# Refining a minibinder against a Tenacibaculum response regulator

The target is a response regulator transcription factor from Tenacibaculum, and the sequence used here may cover just one of its domains. The binder is a helical miniprotein of 69 residues.

Target sequence: MNDSIEAPIKVEEIVFRKENEERYKSLTCKEKEVFELVIKGNSTKQISEMLFIASNTVSTHRKRIKEKLELFSSSDWFKYAIAFEIPVF

Starting design: SEEEFRRALEPPVFDAKLIVADMGGNARAQRAYEEIERKFKRLIGDPSKREELLREIEELIREVRRLAQ

Here is the predicted structure of the unmutated complex.
């Protein structure tokens, strides 16, 4: 573990937020609700029950979120959560 | 520092959270993740057992990944 790695992490979060703010703001209200519940560790079935919508509808929202934010891995989900201050733990 | 140590561990712990959520009801995986999160929060709050907790967390993450294959 070296000091040089530690400094870029905070800069990376600021840059990520700036570069992706328009994408994040393009989420609809429902998409944002689904996004936050995924970050909290809820399954599609649990989100369906919590929001009172069909599981297929949740899956459609998750697909649209992934497309809009270009989410390909858990790392991408994590970067958005940190940059836009959504509690992860 | 404690902050830097926490930030290094958050990505793999978060990855395990999403893996277990996507498994949709695997009780063994859910219990493993609950243990990961509990130990992770204790590791941040009490550095005296940091090495022991880290090894235990890493082993549990490996178990979650194995259960997901």
């Amino acid at each position: 573990m070296n000091d040089s790695i530690e400094a870029p992490i905070k800069v990376e979060e600021i840059v990520f937020r700036k570069e992706n703010e328009e994408r994040y703001k393009s989420l609809t209200c429902k998409e944002k609700e689904v996004f936050e519940l995924v970050i909290k560790g809820n399954s599609t079935k649990q989100i369906s029950e919590m929001l009172f919508i069909a599981s297929n509808t949740v899956s459609t929202h998750r697909k649209r979120i992934k497309e809009k934010l270009e989410l390909f891995s858990s790392s991408d989900w994590f970067k958005y959560a940190i940059a836009f201050e959504i509690p992860v733990f | 520092s404690e902050e830097e140590f926490r930030r290094a561990l958050e990505p793999p712990v978060f990855d395990a959270k999403l893996i277990v959520a996507d498994m949709g009801g695997n009780a063994r995986a859910q219990r493993a993740y609950e243990e990961i999160e509990r130990k992770f929060k204790r590791l941040i709050g009490d550095p005296s057992k940091r090495e022991e907790l880290l090894r235990e967390i890493e082993e549990l993450i490996r178990e979650v990944r194995r259960l997901a294959q």

All structures and outcomes described here come from a structure prediction model, not from measurement, and real binding may differ.

The starting design meets the target mainly through its first helix. Midway along it, the binder's Phe14 lies against target residues Ile39, Ser74, Trp77, Phe78 and Val88, a largely hydrophobic patch, and its Leu18 sits one turn further on. The binder's Asp15 hydrogen bonds to target Ser74, its Lys17 hydrogen bonds to the target backbone, and its Asp22 forms a salt bridge with target Arg62. From the second helix, Phe40 rests on target Phe89.

Each mutant is made from the best design so far, called the working design, and is compared with it. At the outset, that is the starting design.

## 1. F14I

Replacing the binder's Phe14 with isoleucine sends computed binding far down. The phenylalanine ring spans the patch formed by target Ile39, Trp77, Phe78 and Val88, whereas the mutant cannot be placed on the target with confidence. Isoleucine is also hydrophobic, but it is shorter and branches next to the backbone, so it probably cannot cover the same surface. Phe14 stays.

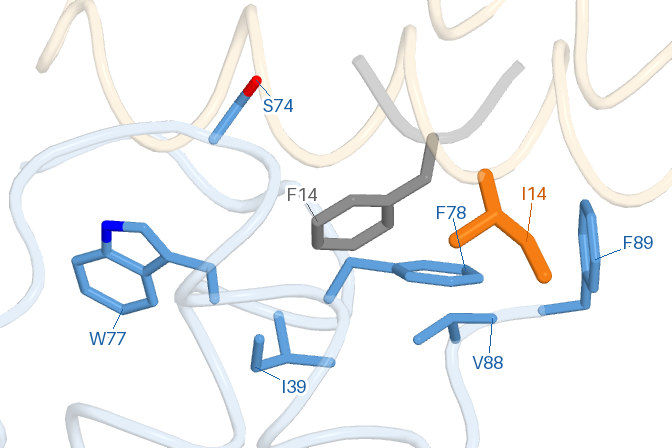
F14I near target Ile39, Trp77, Phe78 and Val88, with the old side chain in gray, the new one in orange and the target's residues in blue. The close-ups each come from a single predicted structure, whose polar contacts are dashed; the text follows the consensus of the predictions, so the two can differ.

## 2. F14V

With valine at the same position, computed binding again drops steeply. No reliable bound arrangement emerges, so there are no new contacts to inspect. Valine is smaller still than isoleucine and would likely leave empty space where the ring meets target Trp77 and Phe78. The change is discarded.

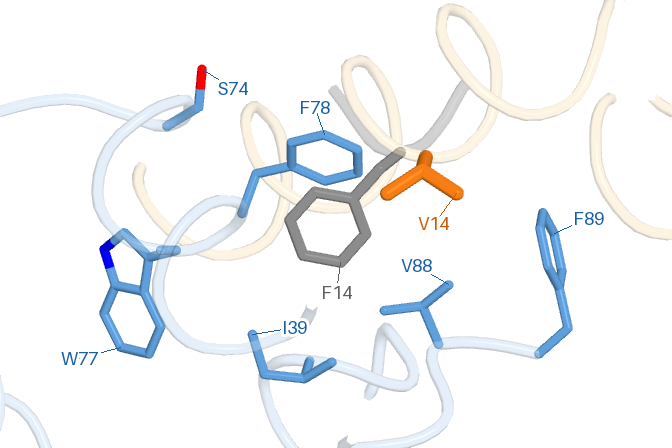
F14V with target Ile39, Trp77, Phe78 and Val88.

## 3. A21L

The binder's Ala21, on the first helix, becomes leucine, and computed binding falls sharply. Alanine rests on Gly41 in a target loop. Leucine also reaches that loop's Asn42 and Ser43, but the binder's Leu18 loses its contact with target Val38. A bulky side chain here may prop the helix away from the surface, so touching more residues need not mean a better fit. Ala21 is retained.

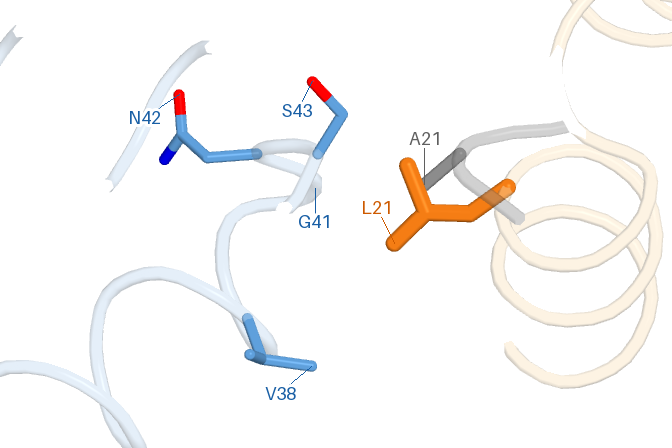
A21L beside target Val38, Gly41, Asn42 and Ser43.

## 4. K17T

Threonine in place of the binder's Lys17 brings a large fall in computed binding. Lysine stretches along target Lys40, Gly41 and Phe89 and hydrogen bonds to the backbone of target Ile39 and Val88. With threonine, the model finds no convincing placement. Its short side chain presumably cannot reach those backbone groups, and the working design keeps lysine.

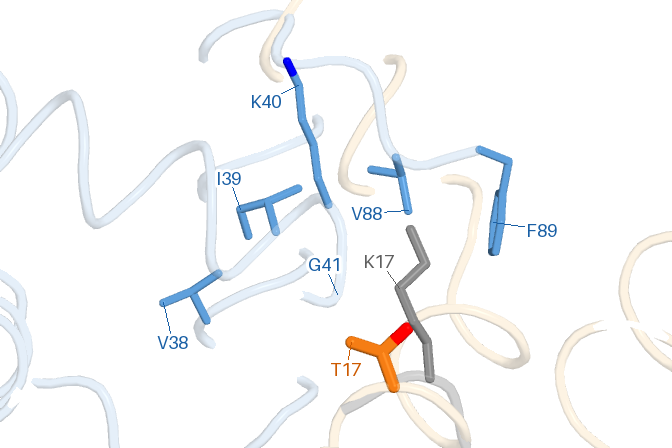
K17T laid onto the earlier design's pose, with target Ile39, Lys40, Gly41, Val88 and Phe89.

## 5. F14L

When the binder's Phe14 becomes leucine, computed binding goes down heavily. The ring's contacts with the hydrophobic patch give way to an uncertain placement. Leucine suits a helix well and branches further from the backbone than isoleucine or valine, which suggests that the loss of the broad, flat ring is the shared problem. The change is not kept.

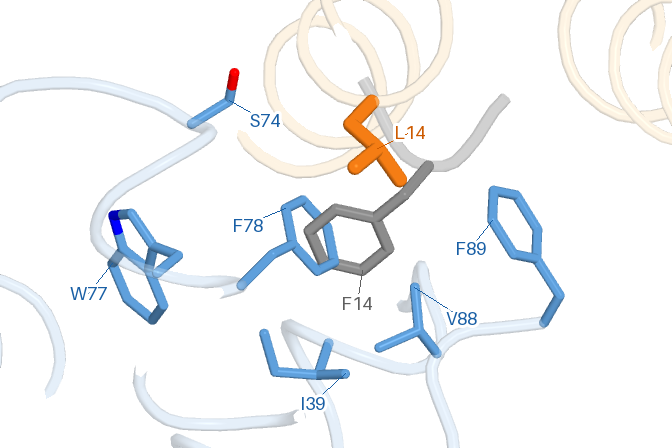
F14L among target Ile39, Ser74, Trp77 and Phe78.

## 6. L18I

Swapping the binder's Leu18 for its isomer, isoleucine, lowers computed binding greatly. Leucine lies against target Val38, Ser74 and Trp77. Isoleucine keeps these and adds Ile39, while the binder's Phe14 picks up target Phe89 and its Asp22 gains a salt bridge with target Lys66. The contacts do not explain the loss, though isoleucine's branching may fit this helical site less comfortably. Leu18 stays.

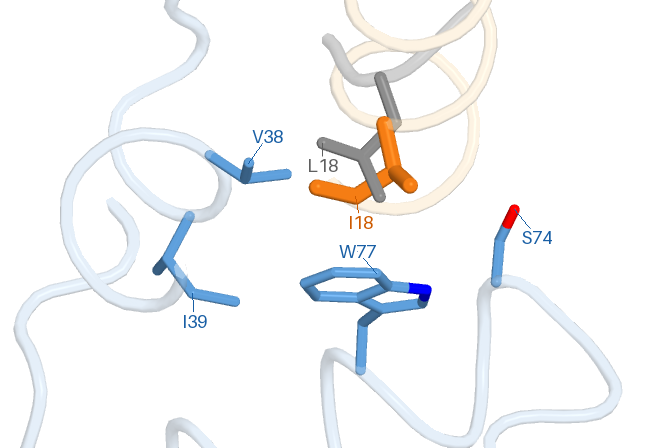
L18I with target Val38, Ile39, Ser74 and Trp77.

## 7. A21K

Lysine replaces the binder's Ala21, and computed binding goes far down. Like leucine, it extends beyond target Gly41 to Asn42 and Ser43, and the binder's Leu18 again comes away from target Val38. It also brings a positive charge close to target Arg62. Repulsion may add to the cost, but uncharged leucine fares badly too, so size is the likelier common cause. Alanine remains.

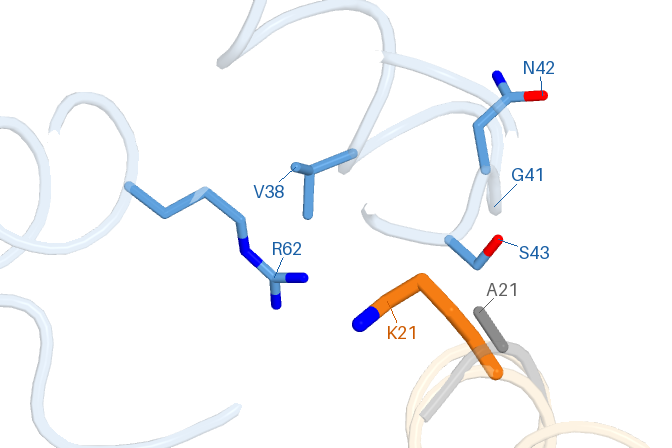
A21K near target Gly41, Asn42, Ser43 and Arg62.

## 8. L43I

Changing Leu43 on the binder's second helix to isoleucine leaves computed binding about the same. Neither side chain has a lasting contact with the target. The swap that is so costly at position 18 is tolerated here, probably because no target surface has to accommodate the new shape. With no gain, it is not carried forward.

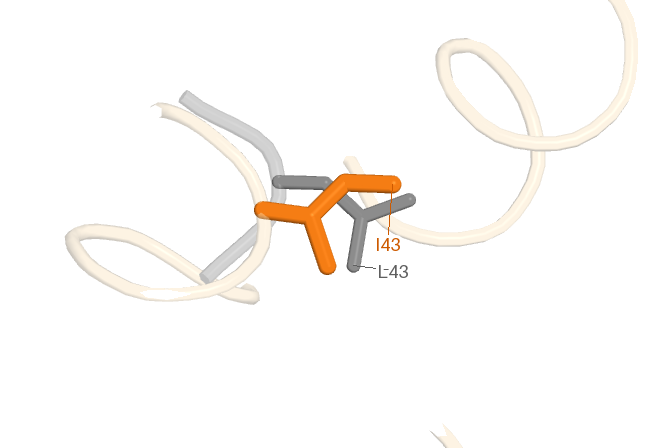
L43I, with no target residue close enough to be drawn.

## 9. F14M

Methionine at the binder's position 14 takes computed binding down by a wide margin. Where phenylalanine sits against target Trp77, Phe78 and their neighbors, the mutant has no dependable binding position. Methionine is long and flexible and often adapts to hydrophobic sites, but here it apparently cannot stand in for a rigid aromatic ring. Phe14 is kept.

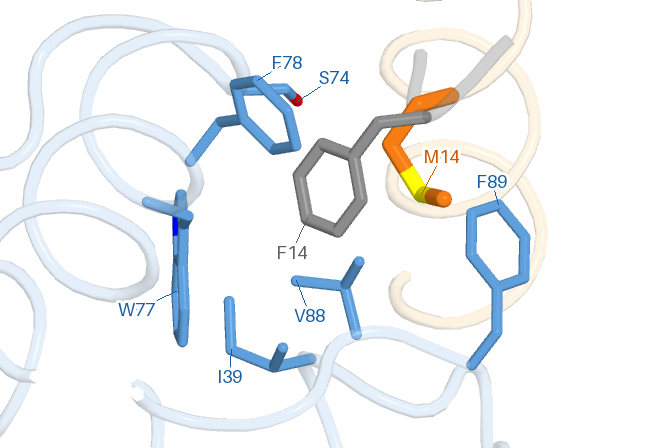
F14M beside target Ile39, Trp77, Phe78 and Val88.

## 10. K41A

Trimming the binder's Lys41 to alanine has little effect on computed binding. This second-helix lysine only grazes target Phe89, and alanine makes no consistent contact. The binder's Lys17 also stops touching Phe89, which suggests that neither lysine contributes much through that ring. The working design is unchanged.

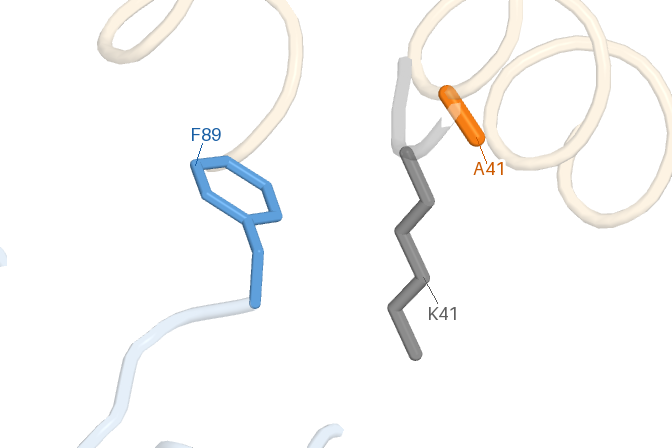
K41A with target Phe89.

## 11. E4S

Serine replaces Glu4 near the start of the binder's first helix, and computed binding holds roughly level. Neither residue engages the target steadily, so removing the negative charge probably disturbs little. The contact between binder Lys17 and target Phe89 disappears here too, again without evident cost. Glu4 stays.

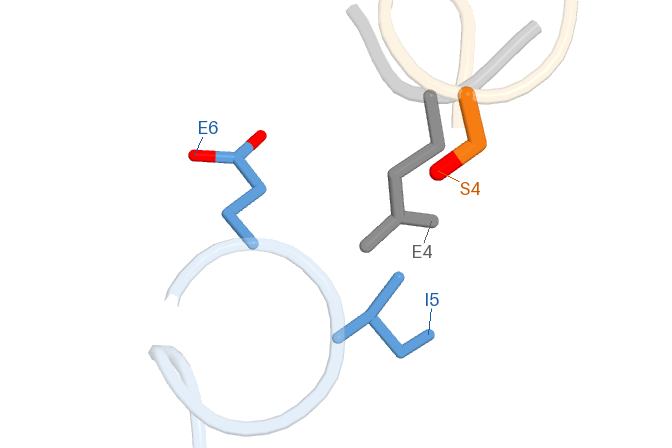
E4S near target Ile5 and Glu6.

## 12. K17Q

With glutamine in place of the binder's Lys17, computed binding plunges. The hydrogen bonds to the backbone of target Ile39 and Val88 are lost, and the binder shifts, with glutamine touching target Gly41 and bonding to the backbone of Asn42.

The shift spreads along the helix. Binder residues Glu10, Phe14 and Leu18 lose target Phe78, Val88 and Val38, respectively. Phe14 gains target Val38 and Phe89, and binder Asp22 pairs with target Lys66, but these do not compensate. Together with threonine, glutamine suggests that hydrogen bonding ability is not enough without length or positive charge. The change is dropped.

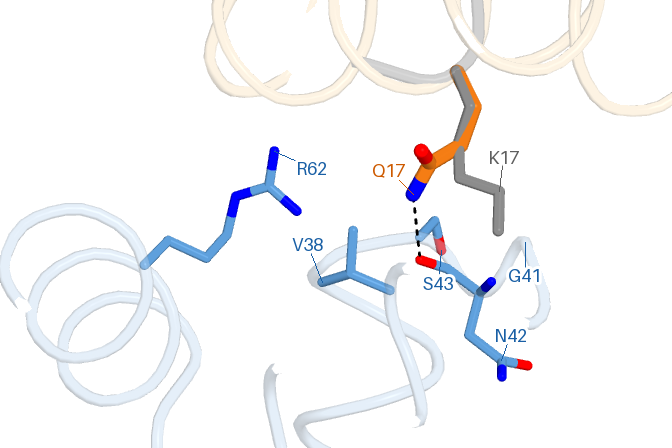
K17Q with the old binder laid onto the new pose, showing target Val38, Gly41, Asn42, Ser43 and Arg62.

## 13. K17R

With arginine in place of the binder's Lys17, computed binding goes up. Arginine preserves the hydrogen bonds to the backbone of target Ile39 and Val88 and still lies along Lys40, Gly41 and Phe89. Elsewhere, the binder's Pro11 eases away from target Phe78.

Since the partners at position 17 are the same, the contacts alone do not account for the gain. Arginine retains the reach and charge that threonine and glutamine lack, and its broad guanidinium group may bridge the backbone carbonyls with better geometry than lysine's amino group. K17R joins the working design.

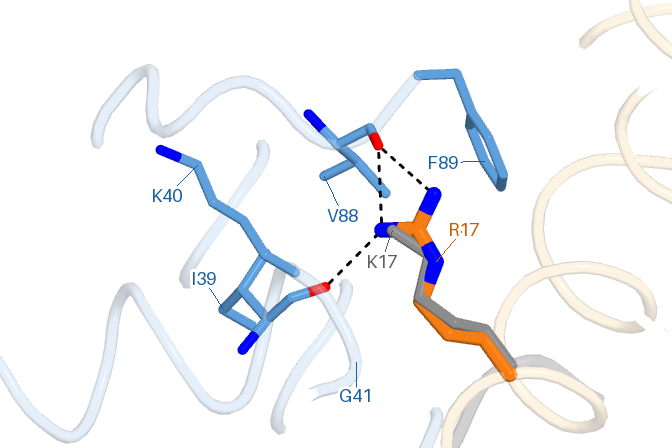
K17R with target Ile39, Lys40, Gly41, Val88 and Phe89.

## 14. E37D

Shortening the binder's Glu37 to aspartate leaves computed binding essentially where it is. Glutamate brushes target Phe89 from the second helix, and aspartate has no stable contact. A salt bridge appears between binder Arg7 and target Glu13, but brings no clear overall benefit. The working design still carries only K17R.

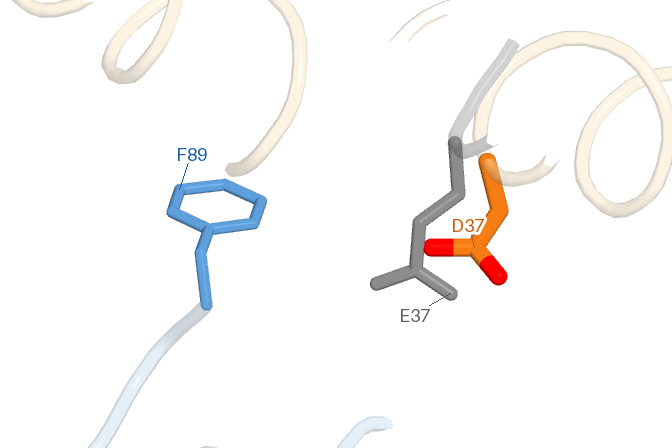
E37D beside target Phe89.

## 15. E10I

Isoleucine takes the place of Glu10 on the binder's first helix, and computed binding drops a long way. Both residues lie against target Phe78 and Phe89, so the contacts leave the result unexplained. Glutamate may lay its flexible stem on the rings while keeping its charged tip in water, an arrangement that branched isoleucine cannot copy. Glu10 is retained.

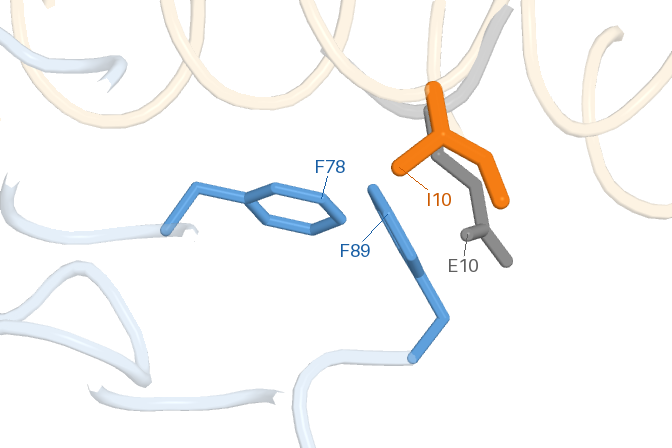
E10I with target Phe78 and Phe89.

## 16. F14L

Leucine replaces the binder's Phe14 again, now with Arg17 present, and computed binding falls steeply. This time the mutant can be placed. Leucine touches target Phe78 and Phe89 but misses Ile39, Ser74, Trp77 and Val88, all of which phenylalanine reaches.

Nearby, target Phe78 trades binder Glu10 for Leu18, and target Phe89 trades binder Arg17 for Glu37. The picture supports the idea that leucine covers only part of the patch and that its neighbors cannot make up the difference. Phe14 stays.

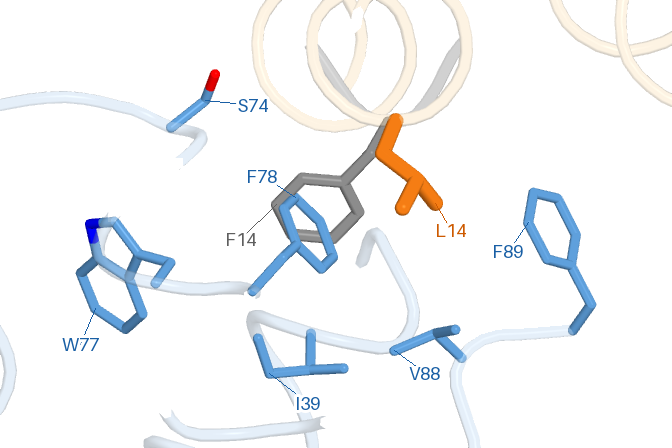
F14L near target Ile39, Ser74, Trp77, Phe78, Val88 and Phe89.

## 17. F14A

Cutting the binder's Phe14 back to alanine drives computed binding far down. Only a methyl group remains to face the patch around target Trp77 and Phe78, and the model gives no trustworthy complex. As with the larger replacements, the missing ring is the likely cause, and the change is set aside.

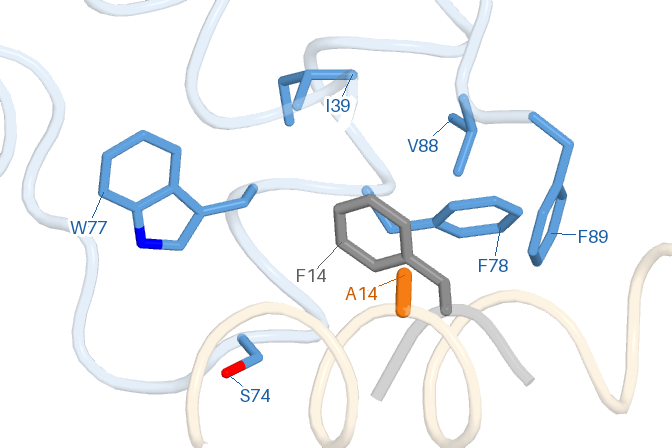
F14A among target Ile39, Trp77, Phe78 and Val88.

## 18. P11L

The binder's Pro11 becomes leucine, and computed binding rises. In the working design, proline only skims target Phe78, whereas leucine settles against both Ser75 and Phe78. Earlier in the helix, binder Glu4 now meets target Ile9, and binder Arg7 gains a contact with target Phe78 and a salt bridge with Glu13.

Leucine probably helps by covering more of the aromatic surface. It also restores the backbone hydrogen bond donor that proline lacks, which may let the helix lie more regularly along the target. This mutant cannot separate the two effects. P11L is carried forward alongside K17R.

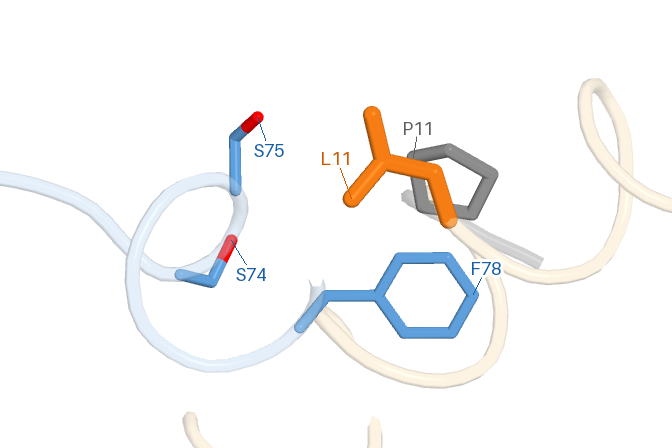
P11L beside target Ser74, Ser75 and Phe78.

## 19. E37Y

Tyrosine at the binder's position 37 makes no appreciable difference to computed binding. It rests against target Phe89, which glutamate scarcely reaches. That ring already has binder Glu10, Val13 and Phe40 around it, so further cover may add little. The change is not adopted.

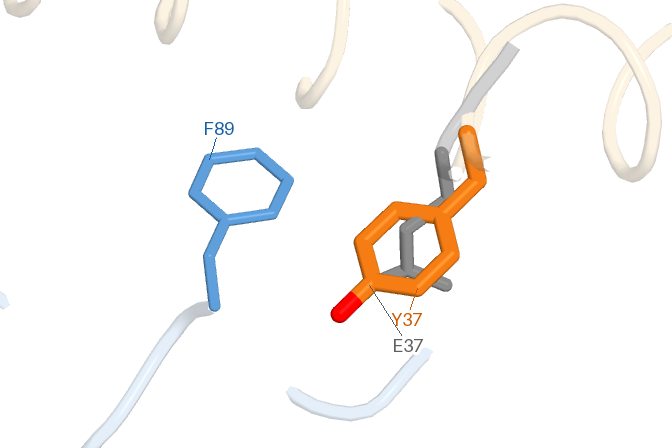
E37Y with target Phe89.

## The resulting design

The best design overall is P11L/K17R. Its computed binding is far above that of the starting design, and its interface is predicted with confidence.

Final sequence: SEEEFRRALELPVFDARLIVADMGGNARAQRAYEEIERKFKRLIGDPSKREELLREIEELIREVRRLAQ

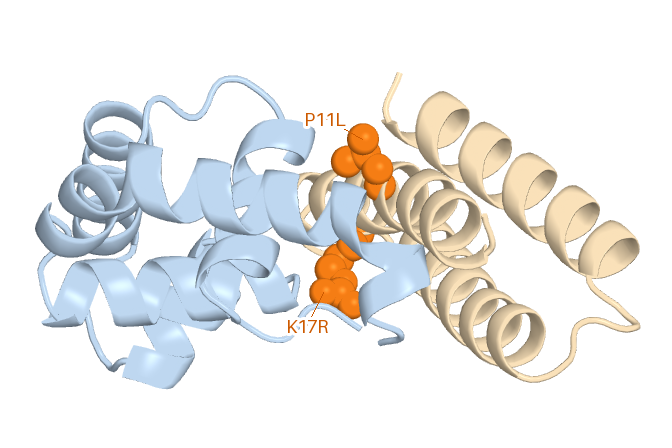
The whole final complex, with the target in pale blue, the binder in pale orange and the side chains changed by P11L/K17R as orange spheres.

## What this target wants from a binder

The predictions favor a helix that fits closely against the hydrophobic surface around target Ile39, Trp77, Phe78 and Val88. At its center they favor phenylalanine at binder position 14, where isoleucine, valine, leucine, methionine and alanine all lower computed binding greatly; other aromatic residues are untested. On either side, leucine is preferred to proline at position 11 and to isoleucine at position 18.

At binder position 17, the model favors a long, positively charged side chain that reaches the backbone of target Ile39 and Val88, with arginine ahead of lysine. Position 21 does best as a small alanine against target Gly41, and position 10 does better as glutamate than as isoleucine despite its aromatic neighbors. The binder's Arg7, Asp15 and Asp22 supply polar links to target Glu13, Ser74 and Arg62, and its Val13 and Phe40 cover target Phe89, although no mutant tests these directly.

The changes to avoid, by these predictions, are removing the ring at binder position 14, putting a shorter, neutral residue at 17, adding bulk at 21 and introducing isoleucine at 10 or 18. The changes tried at positions 4, 37, 41 and 43, at or beyond the edge of the interface, hardly move computed binding. The predicted gains come from side chains on the contact face of the first helix that match the target in shape and reach.